Substitutions in a nanobody against a Glutamicibacter metallo-endopeptidase

The target is an ImmA/IrrE family metallo-endopeptidase from Glutamicibacter.

Target sequence: MATTKLRTNLEQVAQRLGVRVRTAPTPGDLWGIYDKRYKLITIKPGLGRAQYRSTLAHELGHAYYGHTGHHPKTERLADKWAAGKLLNFDDVLHHAKGTIDTGDLAAQLEVMPWVLETYVRTLNAGQVVEMMNELTEIYA

Starting nanobody, numbered sequentially along the chain: DVQLVESGGGLVQPGGSLRLSCAASESIAGSLFLAWYRQGPGEQRELVAVILLDSDPAYADSVKGRFTISRDNAKNMVYLLMSNLRPEDTAVYYCNRGSYSPWGQGTQVTVSS

All structures and binding outcomes here are computed predictions, not measurements.

1. Predicted affinity after G30E, L53Y and S55Y stands far below that of the starting design, which remains the current lead. Originally, Gly30 in CDR1 shares a backbone hydrogen bond with target Thr102, while Leu53 in CDR2 rests against target Thr102, Leu116 and Val120. All three replacements add bulk, but the mutant has no reliable modelled pose to confirm any crowding.

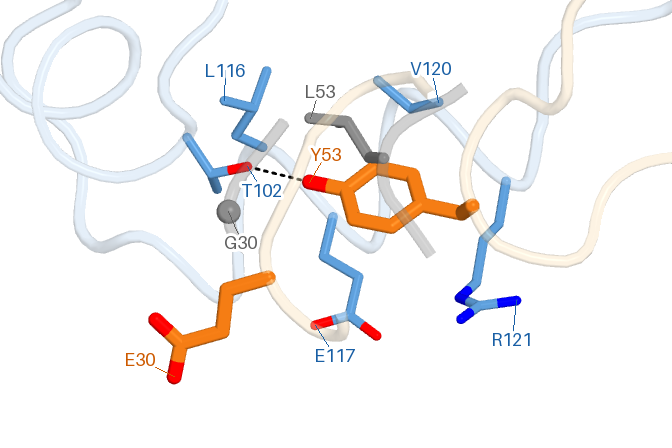
L53Y and G30E near target Thr102, Leu116, Glu117, Val120 and Arg121, with old side chains gray, new ones orange and target residues blue. Only one of the repeated predictions is pictured each time, with dashes for its possible hydrogen bonds; the text goes by what most predictions agree on, which may be fewer bonds.

2. Combining L32F, F33A, D54V and S99P is predicted to favor binding strongly. In CDR1, Leu32 lay against target loop residue Ile100. Phe32 keeps the backbone hydrogen bond there and reaches a hydrophobic cluster on the target's helices: Ala96, Leu105, Leu116, Val120, Met131 and Leu135. Shrinking residue 33 may make room, and the binder's Ala35 and Tyr37 now join it against target Met132. Val54 removes a negative charge near target Glu117, while Pro99 in CDR3 settles against target Lys97, Ile100 and Leu135. The four share the credit, and this mutant becomes the current lead.

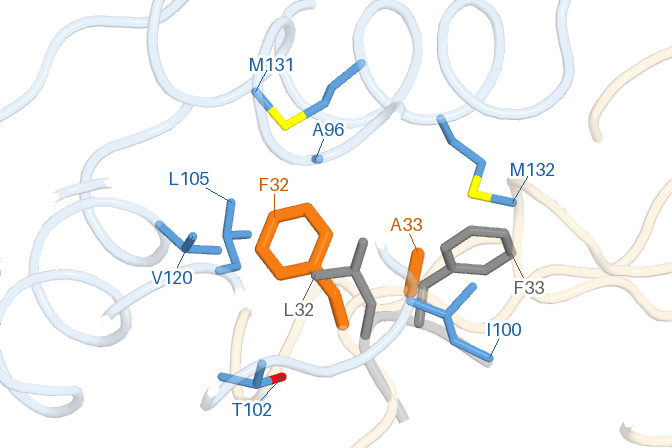
L32F and F33A with target Ala96, Ile100, Leu105, Val120, Met131 and Met132.

3. Under F32V, L52M, R97W and P99I, predicted affinity goes down sharply. Valine is probably too short to fill the space Phe32 occupies, and the other substitutions alter contacts with target Val128, Met131 and Ile100. No dependable pose emerges, so the cause stays uncertain.

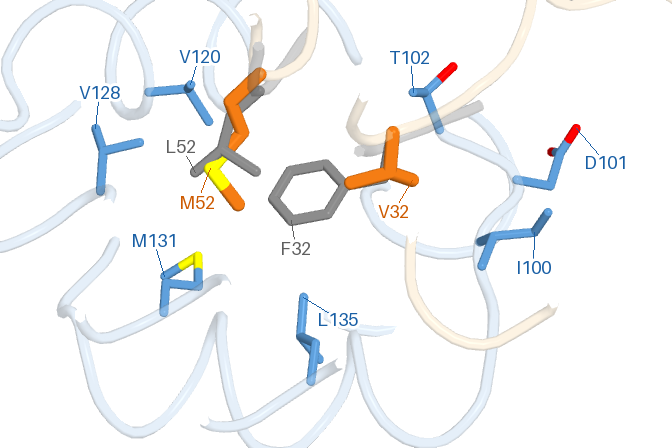
F32V and L52M with target Ile100, Val120, Val128, Met131 and Leu135.

4. With F32I, S55D and G98F installed, the nanobody is expected to be a far inferior binder. The pose shifts. Ile32 touches only target Val120 and Arg121, losing the backbone bonds of Phe32, and Asp55 finds no steady partner. In CDR3, Phe98 takes up target Leu123, Val128, Met131 and Met132, where glycine made little contact. New hydrophobic contacts apparently need not compensate for a disrupted arrangement.

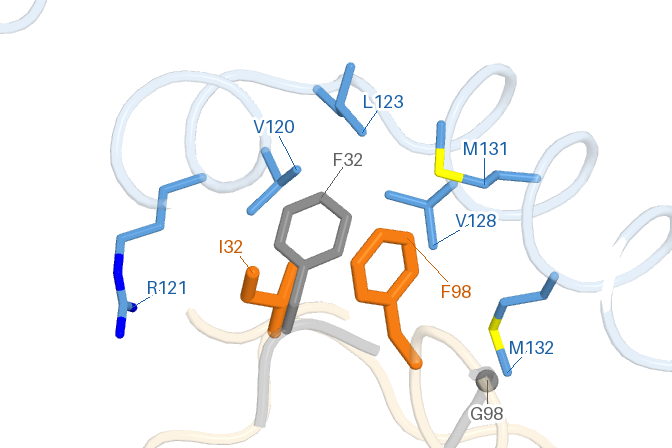
F32I and G98F with target Val120, Arg121, Val128, Met131 and Met132, the old binder superimposed on the new pose.

5. I'd call G30L, L52F, R97I and Y100T a heavy loser for predicted binding. Phe52 covers more of the target than leucine did, adding Val120 and Leu123. However, Leu30 loses the bonds to target Thr102, and Ile97 lets go of target Ile100. The binder's Phe32 also gives up target Val120, Met131 and its backbone bond to Ile100, suggesting that CDR1 has been unseated.

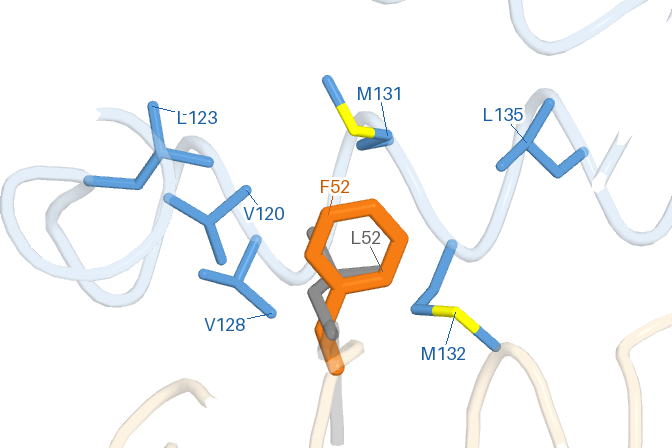
L52F with target Val120, Leu123, Val128 and Met131.

6. Predicted affinity after F32H, R97Y and G98A stands far below that of the current lead. His32 hydrogen-bonds to the backbone of target Ala96 and Thr99 but leaves most of the hydrophobic cluster, probably a poor trade. Tyr97 loses arginine's contact with target Ile100, while Ala98 gains target Met132 and Leu135.

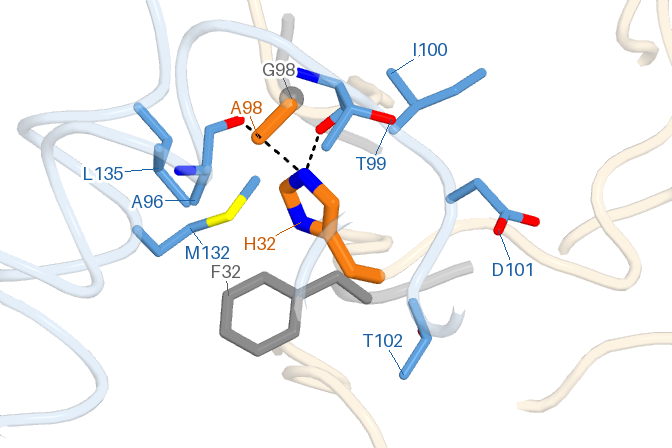
F32H and G98A with target Ala96, Thr99, Ile100, Met132 and Leu135.

7. The set G30F, S31V, A33I and P99D is predicted to disfavor binding. The three CDR1 positions keep essentially the same partners. The visible loss is at Asp99, which retains target Ile100 but not Lys97 or Leu135. A carboxylate plausibly suits this largely nonpolar spot less well than proline's ring.

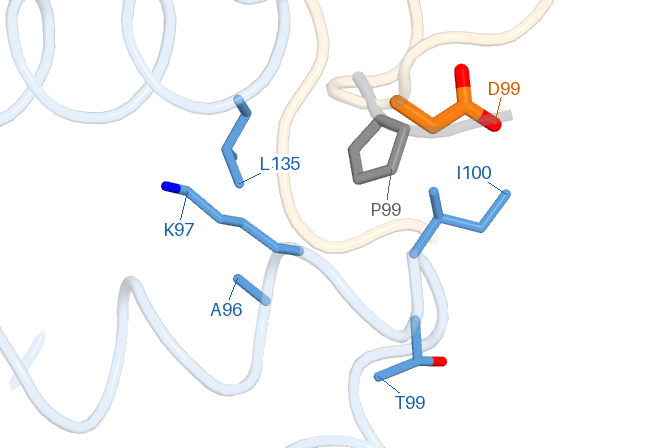
P99D with target Lys97, Ile100 and Leu135.

8. Under G30F, L52N, L53K and P99Q, computed affinity drops steeply. Both CDR2 leucines, which cover target residues including Leu116, Val120 and Val128, become polar, as does Pro99. Lost hydrophobic packing is a reasonable guess, though the pose is too uncertain to check.

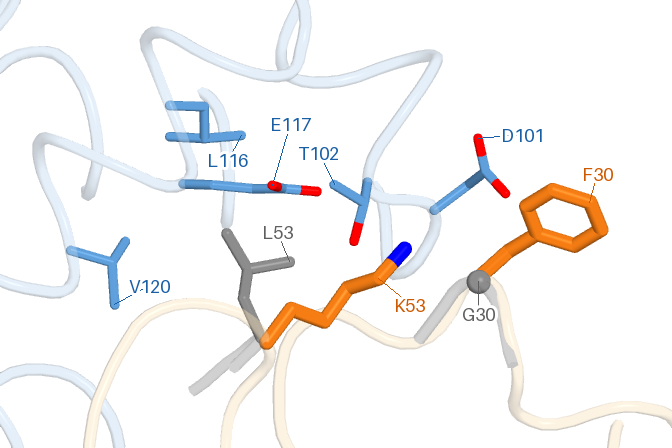
G30F and L53K near target Asp101, Thr102, Leu116, Glu117 and Val120, the mutant superimposed on the earlier design's pose.

9. With F32Y, L53I, N96V and P99M installed, the model expects an inferior binder. Like histidine, Tyr32 hydrogen-bonds to the backbone of target Ala96 and Thr99, and it leaves target Leu116, Val120 and Met131. A polar group seems to redirect the ring. Ile53 loses target Thr102, Val96 has no steady contact, and Met99 exchanges target Ile100 and Leu135 for Ile138.

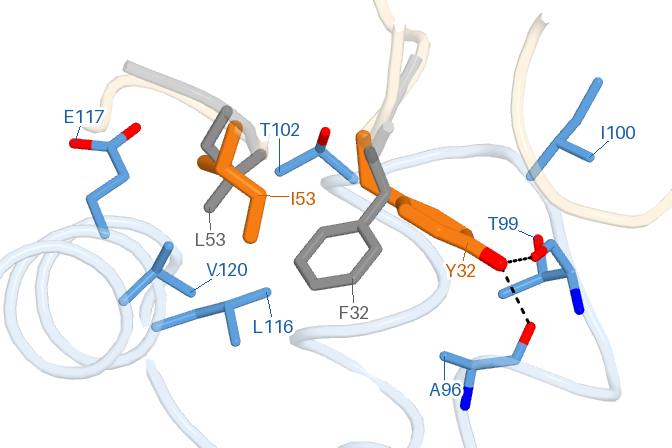
F32Y and L53I with target Ala96, Thr99, Thr102, Leu116 and Val120.

10. I'd call L52I, V54Y and R97K neutral for predicted binding. Ile52 keeps target Val128 and Met131 and adds Val120. Tyr54 only grazes target Arg121, and Lys97 loosens the contact with target Ile100. These positions may be tolerant, or gains may offset losses. The current lead is unchanged.

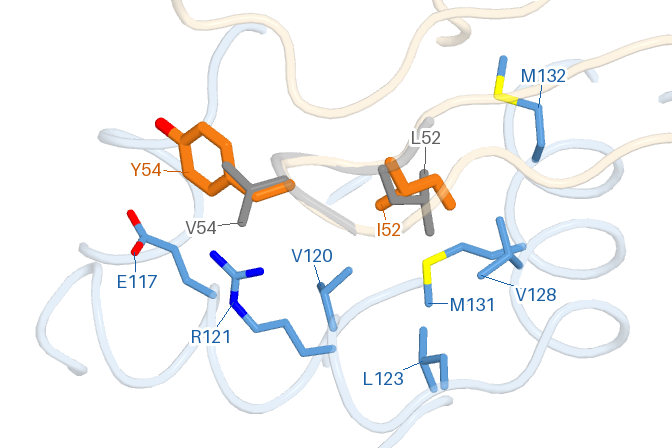
L52I and V54Y with target Glu117, Val120, Arg121, Val128 and Met131.

11. Predicted affinity after G30N, R97F and G98M stands far below that of the current lead. Met98 spreads across target Ile100, Met132, Leu135, Thr136 and Tyr139, but Asn30 and Phe97 disengage. The binder's Phe32 loses target Ala96, Val120 and its backbone bond to Ile100. Filling the space beside Gly98 may come at the expense of CDR1.

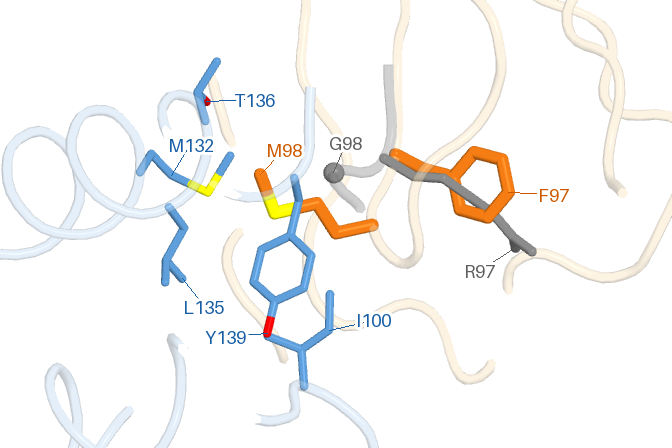
G98M and R97F with target Ile100, Met132, Leu135, Thr136 and Tyr139, the old binder superimposed on the new pose.

12. Together, G30N, L52I, V54G and S101P are predicted to disfavor binding strongly. This time Asn30 keeps the bonds to target Thr102. Gly54 trades valine's packing for a backbone bond to target Arg121, and Pro101 reaches target Tyr139, while the binder's Phe32 loses target Ala96 and Leu135. L52I also appeared in the neutral mutant 10, so suspicion falls more on the other three.

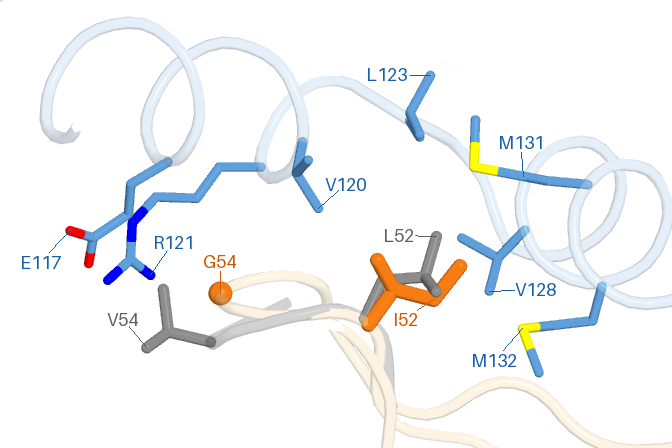
L52I and V54G with target Glu117, Val120, Arg121, Val128 and Met132.

13. Under F32V, V50L and L53Y, predicted affinity falls a long way. Tyr53 keeps leucine's partners, and Leu50 in CDR2 adds target Val129. Val32, however, touches only target Ile100, Asp101 and Thr102, and framework Tyr37 loses hydrogen bonds to target Met132 and Asn133. Withdrawal from the hydrophobic cluster is a likely contributor.

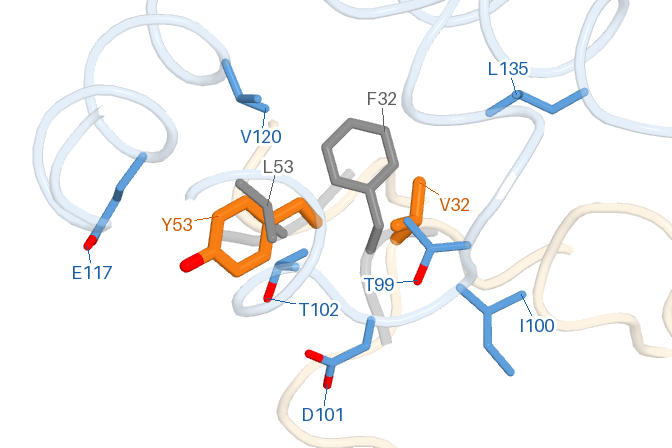
F32V and L53Y with target Ile100, Asp101, Thr102, Glu117 and Val120.

14. With G30D, V54M, Y59I and G98N installed, the nanobody is predicted to be a much poorer binder. Asp30 preserves the backbone bonds but brings a negative charge close to target Asp101, where repulsion is likely. Met54 makes only glancing contact with target Glu117 and Arg121, and residue 59 stays off the interface. Asn98 meets target Ile100, while the binder's Ala35 and Tyr37 loosen their hold on target Met132.

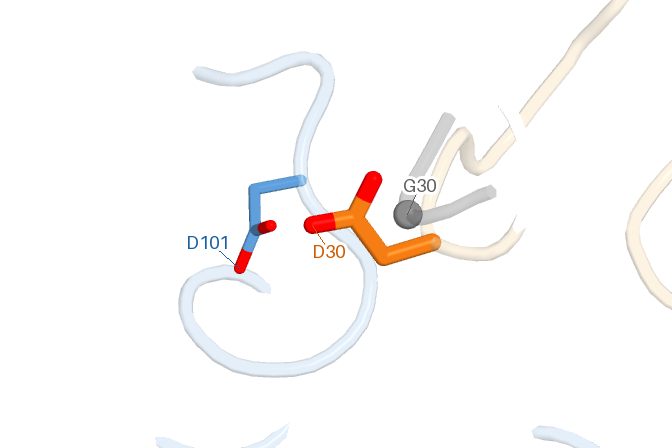
G30D beside target Asp101.

15. I'd call S31I, P57T and Y100R a winner for predicted binding. Ile31 gives CDR1 a nonpolar contact with target Ile100, which serine only brushed. In CDR3, Tyr100 lay against target Gly98, whereas the long, flexible Arg100 hydrogen-bonds to the backbone of target Lys97. Thr57 makes no steady contact, but its neighbor Asp56 now meets target Val120 and Arg121. Despite some lost packing, including binder Phe32 on target Leu135, all three carry forward in the new current lead.

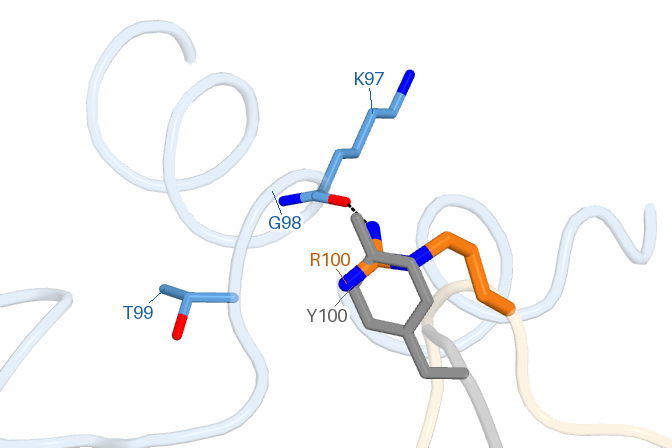
Y100R with target Lys97, Gly98 and Thr99.

16. Predicted affinity after V50L, N96I, G98L and R100E stands far below that of the current lead. Glu100 loses arginine's bond to target Lys97, and Leu50 loses target Val128. The pose shifts, with Ile96 and Leu98 meeting target Tyr139 as the binder's Ala33 and Ala35 leave target Met132. Again, a side chain at position 98 accompanies disruption elsewhere.

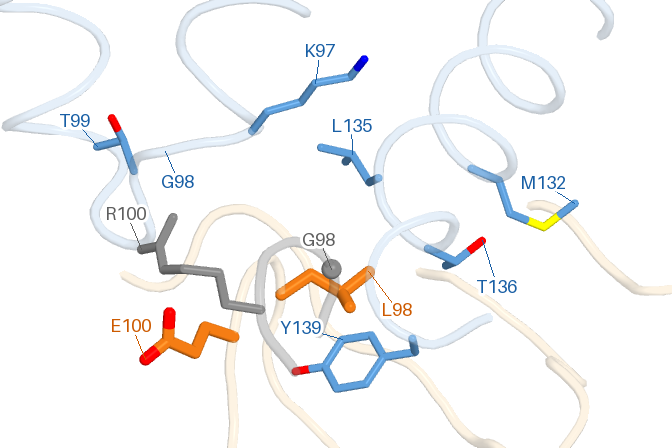
G98L and R100E with target Lys97, Met132, Thr136 and Tyr139.

17. The combination G30A, A33V, G98E and R100L is predicted to disfavor binding severely. It enlarges three small residues, puts a charge near target Met132 and Leu135, and removes the side chain that bonded to target Lys97. Without a trustworthy pose, these effects cannot be ranked.

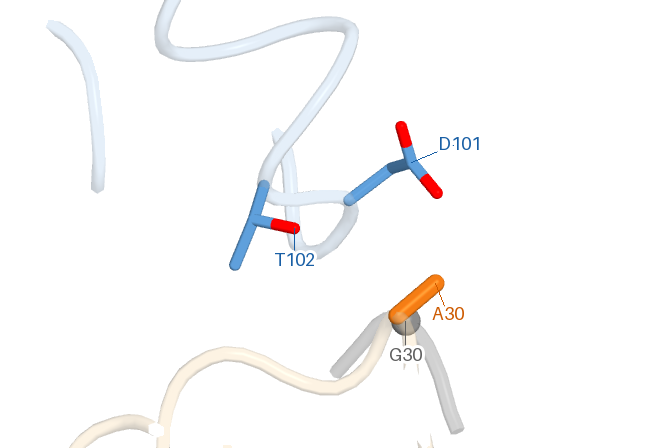
G30A near target Asp101 and Thr102.

The best design is mutant 15, carrying S31I, L32F, F33A, D54V, P57T, S99P and Y100R. It has a confidently modelled interface and is predicted to bind far better than the starting nanobody.

Final sequence: DVQLVESGGGLVQPGGSLRLSCAASESIAGIFALAWYRQGPGEQRELVAVILLVSDTAYADSVKGRFTISRDNAKNMVYLLMSNLRPEDTAVYYCNRGPRSPWGQGTQVTVSS

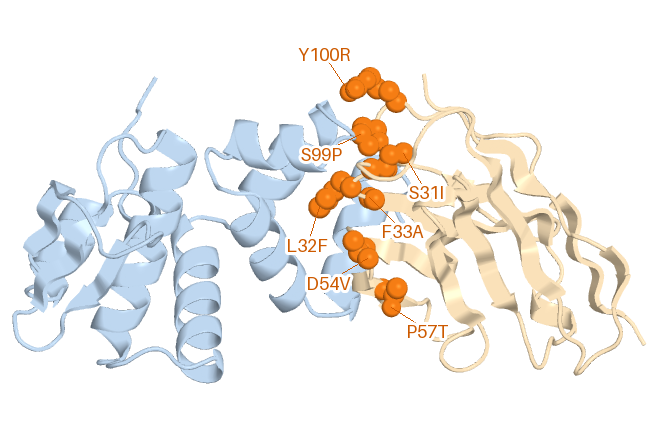
The final complex, with the target pale blue, the binder pale orange and side chains that differ from the start as orange spheres.

The predictions favor a binder that fills the target's hydrophobic cluster while holding the backbone around its Ile100 and Thr102. Phenylalanine at binder position 32 does both, supported by Gly30 and Ile31. Small binder residues at 33 and 35, with Tyr37, Leu47 and Val50, surround target Met132, and framework Tyr37 and Trp103 also cover target Thr136 and Ile138. In CDR2, nonpolar residues at 52 and 53 suit the surface around target Val120 and Val128. In CDR3, the favored combination is Gly98, Pro99 and Arg100, the last bonding to the backbone of target Lys97.

The predictions argue against smaller or more polar residues at binder position 32, any side chain at 98, and acidic residues near target Asp101 or Glu117. Every mutant replacing Gly30 or Pro99 also fares worse. Because substitutions always came in groups, these preferences are inferences, best supported where the same pattern recurs.